# Design review: a minibinder against a clostridial HicB family protein

The target is a HicB family protein from Clostridia, possibly a single domain of it. Its binding site comprises a β-strand, an adjoining helix with both hydrophobic and charged side chains, and a largely looped stretch near the C-terminus.

Target sequence: MRNVYPVYFTKTEKNILVEVPDFDILTEGRDMNEAIDMARDAIELKCISMEDDKEDIPDPSRITELDISSGTFAEEGETIVSFVDVDSAEYRRKIDTRTVRRNVALPSWLNYEAGYFAHCI

Starting binder, 63 residues: MRLFRLSDLRDAVPVRVPGRGWVFVMPDGRVWIMYLYNPDRRHILLTEVSPEEAERLLREAQQ

In silico complex, binder last:
């Protein structure tokens, strides 16, 4: 599946908050380049899960139908709408050679990456 | 099904359930099971499970 979805990008003091209204996705990036990449990955990841579950992929909203002021991050900073292209078939080919899997044992991220156990004594 | 950043799970209790995968108990008591994880972007797809299924999953993890 290939498509283009509208995405809300809200600039804050430290980062760019991302909302994809057609998918109810919330993510973020440290700058605009990363925010766009994060939006694309989040949409594509959700699309392949919906395809696997035989769910219909939402059609992109028309920008004239969106109410930016009702967005999740509307009060966090200045929000713009831009468009992000997605290709779920290409994404699926990429993940077939990677560890993005349903039943993958979690790596050491639980013990170290989130600082999850740093305060256990 | 909902997309999380890995950092959103900072306060969750991760539970390995043999044969089912990873389950996350959130601070609000809601329980989620992992569907997919992209380690490069640290995006993780979780599905919320009912309280009844959560009890069953957590019992299975203790076996």
């Amino acid at each position: 599946m290939r498509n283009v979805y509208p995405v809300y990008f809200t600039k804050t003091e430290k980062n760019i908050l991302v909302e994809v209204p057609d998918f109810d996705i919330l993510t973020e990036g440290r700058d605009m380049n990363e925010a766009i990449d994060m939006a694309r990955d989040a949409i594509e990841l959700k699309c392949i899960s919906m395809e696997d579950d035989k769910e219909d992929i939402p059609d992109p909203s028309r920008i004239t139908e969106l109410d930016i002021s009702s967005g999740t991050f509307a009060e966090e900073g200045e929000t713009i709408v831009s468009f992000v292209d997605v290709d779920s078939a290409e994404y699926r080919r990429k993940i077939d050679t990677r560890t993005v899997r349903r039943n993958v044992a979690l790596p050491s991220w639980l013990n170290y990456e989130a600082g999850y156990f740093a305060h256990c004594i | 099904m909902r997309l999380f950043r890995l950092s959103d799970l900072r306060d969750a209790v991760p539970v390995r359930v043999p044969g089912r995968g990873w389950v996350f108990v959130m601070p609000d008591g809601r329980v989620w099971i992992m569907y997919l994880y992209n380690p490069d972007r640290r995006h993780i797809l979780l599905t919320e499970v009912s309280p009844e299924e959560a009890e069953r999953l957590l019992r299975e993890a203790q076996q």

All structures and binding effects here come from computation, not experiment. Mutations are always in the binder, and each trial is made from and compared with the best design so far.

## The binder's sheet

Trial 1, W22I, is predicted to impair binding. The tryptophan on binder strand 3 lies against target L106 and L110, whereas isoleucine reaches only L106. The smaller side chain probably covers this hydrophobic patch less well.

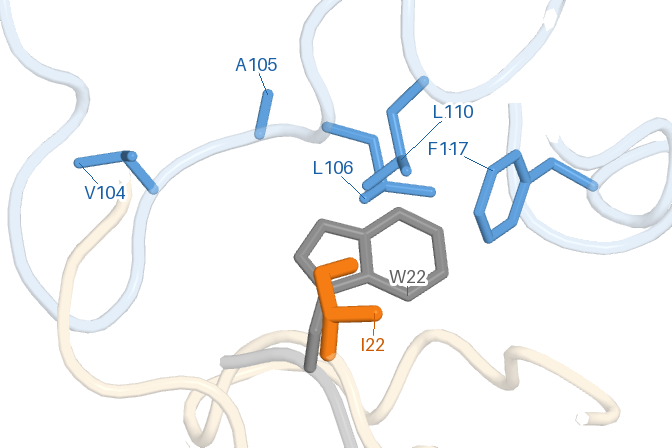
W22I, with the old side chain in gray, the new one in orange, and target residues including L106 and L110 in blue. In every panel, a dashed line is a polar contact in that particular model; the text goes by what most predictions agree on, which may be fewer bonds.

Trial 2, L3F + L9R + Y35V + R42A, is predicted to bind worse. Binder L3 rests on target I25 and A42, but phenylalanine only grazes D24. Valine at binder position 35 gives up tyrosine's hydrogen bond to target R102 and most of its packing, while binder R9 and A42 hardly meet the target. The pose shifts, and no single mutation can be blamed.

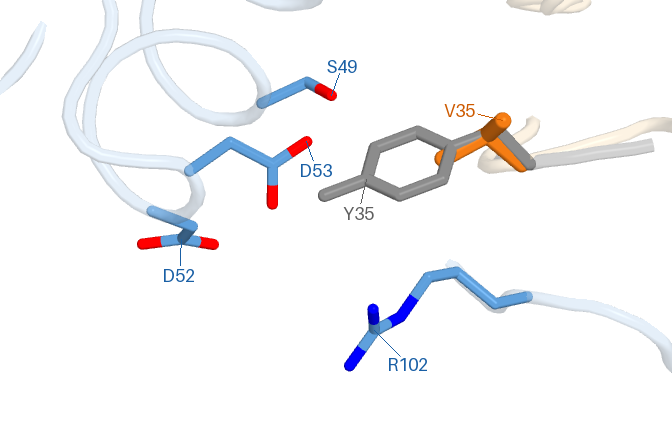
Y35V beside target S49, D52, D53 and R102.

With F24V, trial 3, predicted binding is essentially unchanged. Valine loses the ring's contact with target W109. The binder also moves, so that its M1 forms backbone hydrogen bonds with target D24 and L26 while its R5 and N38 lose packing. These changes may offset each other, and the starting design stays.

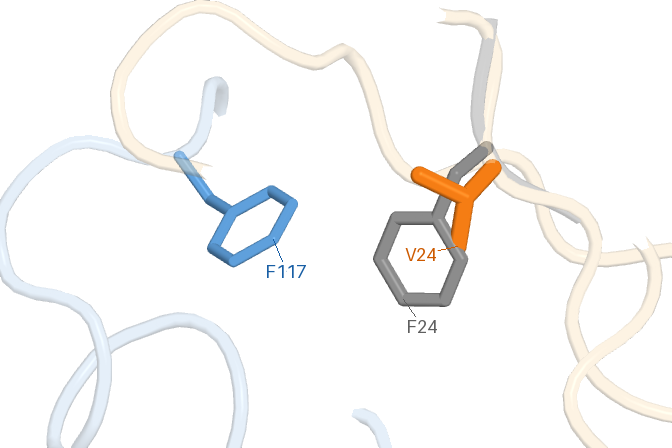
F24V near target F117, with the old binder laid onto the new pose.

## Along the target's helix

Trial 4, H43L, is predicted to improve binding. Histidine on binder strand 5 hydrogen-bonds to target T27 and D41; leucine forfeits those bonds but still sits against target M38 and D41. In the shifted pose, binder M1 and L3 pair their backbones with target L26. A nonpolar side chain may suit the surface around target M38 and let the strands align. H43L is carried forward.

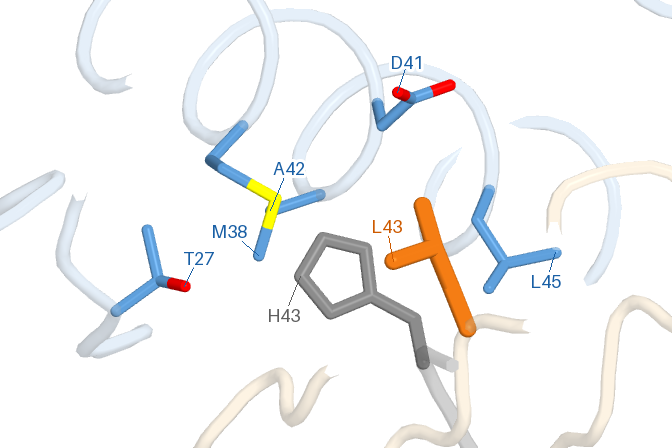
H43L among target T27, M38, D41, A42 and L45.

In trial 5, L36F, predicted binding is sharply reduced. Leucine on binder strand 4 contacts target L45, S49, V100 and R102. Phenylalanine keeps the first two but trades the others for T99 as the binder moves, which suggests the ring is too bulky here.

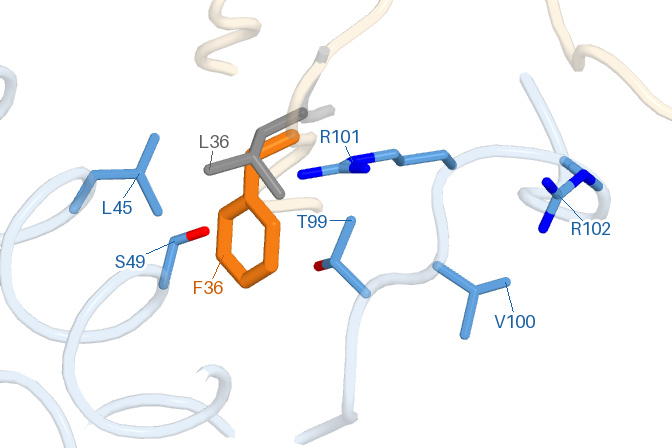
L36F with target L45, S49 and T99 through R102.

Trial 6, Y35E, is more likely to bind, by the model, and becomes the best design so far. Tyrosine hydrogen-bonds to target K46 and S49, while glutamate has no lasting contact, so its own contacts do not explain the gain. Attraction to the positive target K46 may contribute, as may new packing of binder M1 on target I25 and K46 and of binder F24 on target L106.

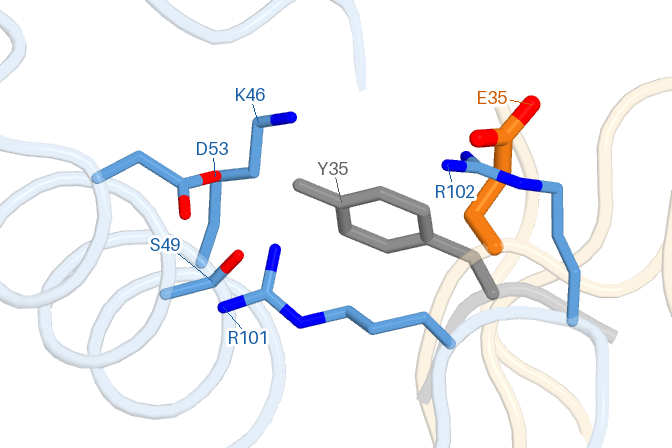
Y35E near target K46, S49 and R102.

## Around the target's C-terminal stretch

W22F, trial 7, leaves predicted binding about the same and is not kept. Tryptophan touches target L106 and hydrogen-bonds to the V104 backbone; phenylalanine leans on target L110 instead. Taken with W22I, this suggests that a broad aromatic face matters more than the hydrogen bond.

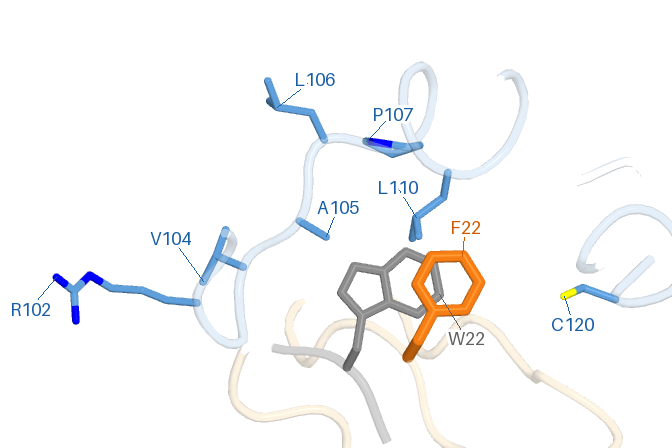
W22F alongside target V104, L106 and L110.

Trial 8, R10K, is predicted to bind about as well, and arginine stays. In this binder loop, arginine just brushes target F117 and lysine just brushes Y116. Little seems to be at stake in so peripheral a swap of positive residues.

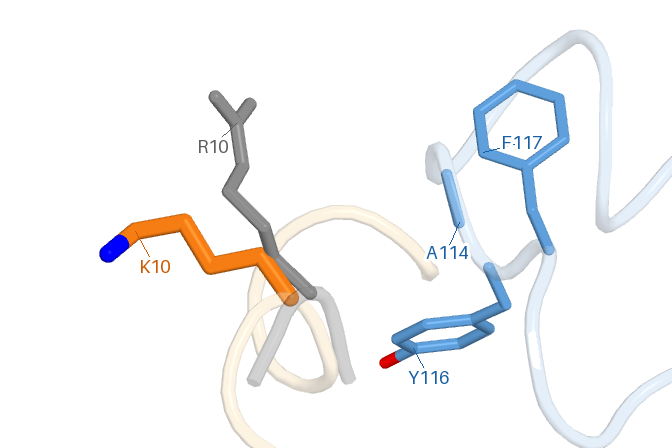
R10K near target A114, Y116 and F117.

Trial 9, I44W, is predicted to destabilize the complex greatly. Neither side chain holds a contact with the target, so the cause is probably indirect. Binder F24 and D40 lose their contacts with target L106 and I95, respectively. Tryptophan may disturb the binder's own packing, though the contacts cannot establish this.

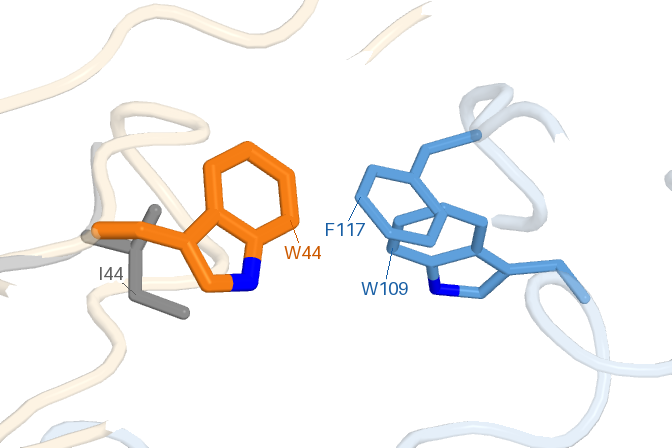
I44W with target W109 and F117.

## The acidic side of the helix

For R41K, trial 10, predicted binding is effectively unchanged. Lysine preserves the salt bridge with target D41 and adds packing against D41 and Y91. Either positive residue appears to serve, and arginine is retained.

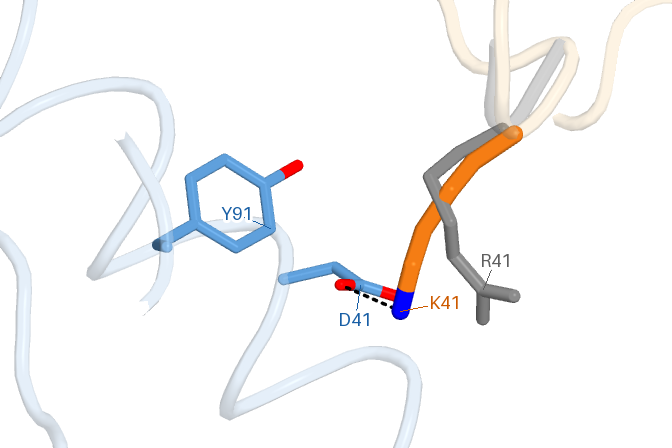
R41K beside target D41 and Y91.

Trial 11, R5L, is predicted to bind far worse. Both side chains lie against target M38, but only arginine forms a salt bridge with target E34. That ion pair apparently outweighs any repulsion from the nearby target R30, and hydrophobic contact does not replace it.

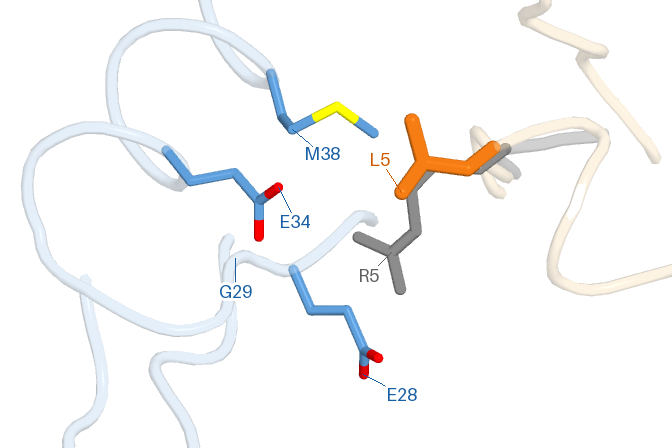
R5L with target E28, G29, E34 and M38.

## The binder's first two strands and their connecting loop

Trial 12, S7E + P14A + L36A + D40R, is predicted to stabilize the complex, and all four mutations are carried forward. Binder P14 lies on target L106 and L110. In the new pose, alanine contacts target Y112 and pairs its backbone with target N111 and E113, while the backbones of binder R10 and A12 also bond to N111. Proline has no amide hydrogen to donate, so replacing it plausibly permits this pairing.

Binder A36 keeps only target L45 of leucine's partners. Binder R40 bonds to the target backbone at K94, where aspartate used D96, and binder E7 merely skims target W109. P14A offers an appealing explanation, but no variant isolates it.

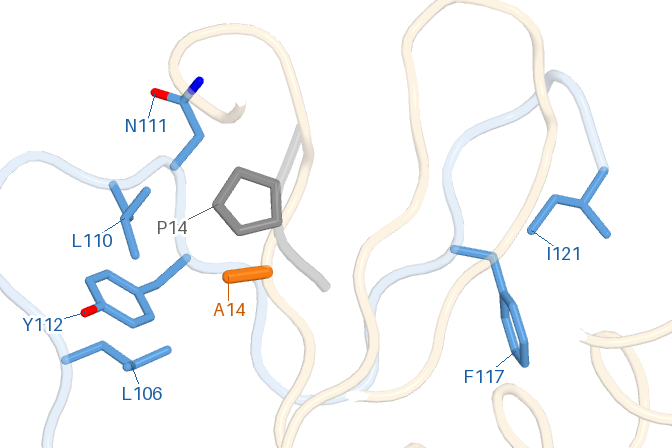
P14A among target L106, L110, N111 and Y112.

Trial 13, D11H, makes no appreciable difference to predicted binding and is set aside. Aspartate has only a glancing contact with target N111, and histidine has none that persists, consistent with this part of the loop engaging mainly through its backbone.

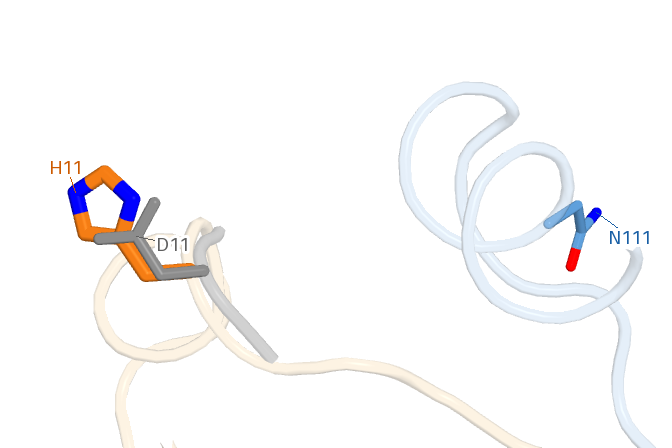
D11H near target N111.

Trial 14, L3K + R16E + V17L + E35Q, is much less likely to bind, by the model. The variant cannot be placed reliably, so only the old contacts offer clues. Binder L3 nestles against target M38, D41 and A42, where burying lysine could be costly. Binder E35 by now forms a salt bridge with target K46, which glutamine cannot make. Binder R16 and V17 lack stable target contacts, though changing them could affect the fold.

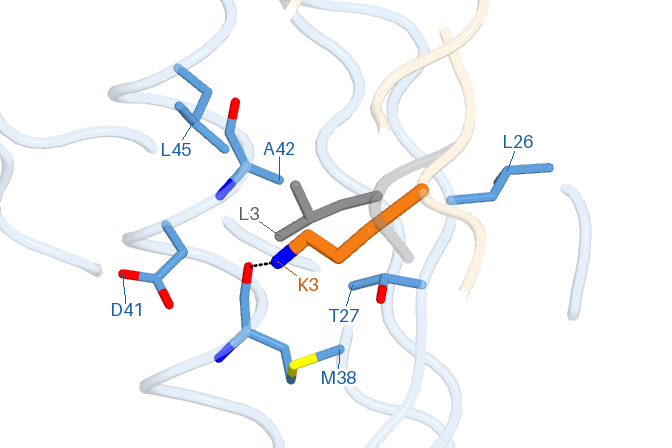
L3K with target L26, T27, M38, D41 and A42.

Trial 15, L3H + R5K + A36T + Y37N, is predicted to impair binding severely. Again no dependable arrangement emerges. Binder L3 gives way to a polar ring, and lysine may not reproduce arginine's bonds to target E34 and the E28 backbone. Threonine adds a branch beside target L45, while asparagine removes the ring covering target V104 and L106. These effects cannot be separated.

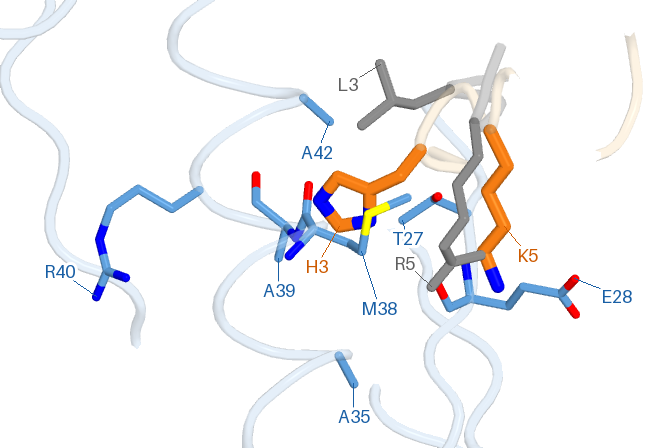
L3H + R5K near target T27, E28, M38 and A42, with the variant laid onto the earlier design's pose.

In trial 16, L6A, predicted binding is reduced. Leucine spans target P107 and W109, but alanine reaches only W109. The pose shifts, and binder R10, A12 and A14 lose their backbone bonds to target N111, suggesting that leucine helps hold the loop in register.

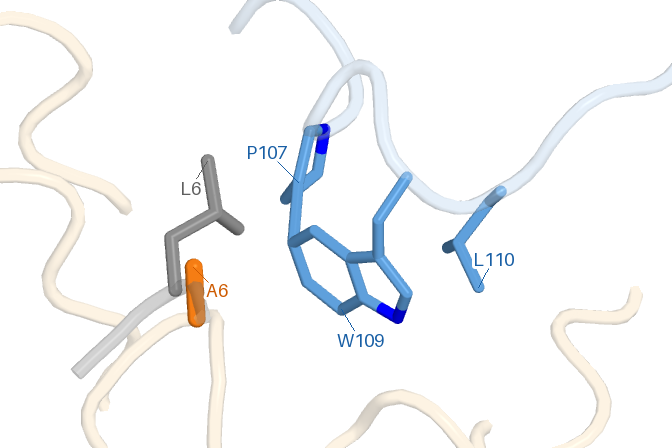
L6A beside target P107, W109 and L110.

## The interface as a whole

The best design overall comes from trial 12. It differs from the start by S7E + P14A + Y35E + L36A + D40R + H43L and is predicted to bind far better, with a confidently modelled interface.

Final binder: MRLFRLEDLRDAVAVRVPGRGWVFVMPDGRVWIMEAYNPRRRLILLTEVSPEEAERLLREAQQ

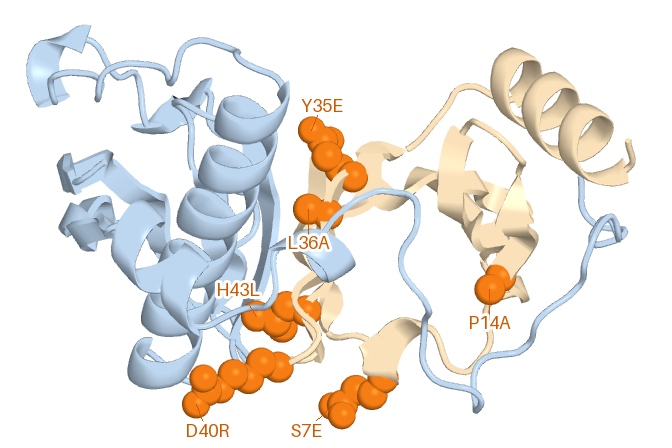
The final complex, with the target in pale blue, the binder in pale orange and the side chains that differ from the start as orange spheres.

The predictions favor a binder that pairs backbones in two places: its positions 1 and 3 with target D24 and L26, and its position 14 with target N111 and E113. Alanine supports the second pairing, although its predicted benefit is seen only in combination.

Against the target's helix, they favor leucines at binder positions 3 and 43 and a compact aliphatic residue at 36. Complementary charges surround these: binder R5 for target E34, arginine or lysine at binder 41 for target D41, and binder E35 for target K46. The target's C-terminal stretch is best matched by leucine at binder position 6 and an aromatic ring at 22, and perhaps at 37. Binder positions 10, 11 and 24 tolerate the substitutions tried.

The predictions argue against removing the charge at binder position 5, shortening 6, losing the ring at 22, or putting bulky aromatics at 36 or 44, even though 44 makes no lasting target contact. Replacing binder L3 also looks risky, on the weaker evidence of combined mutations.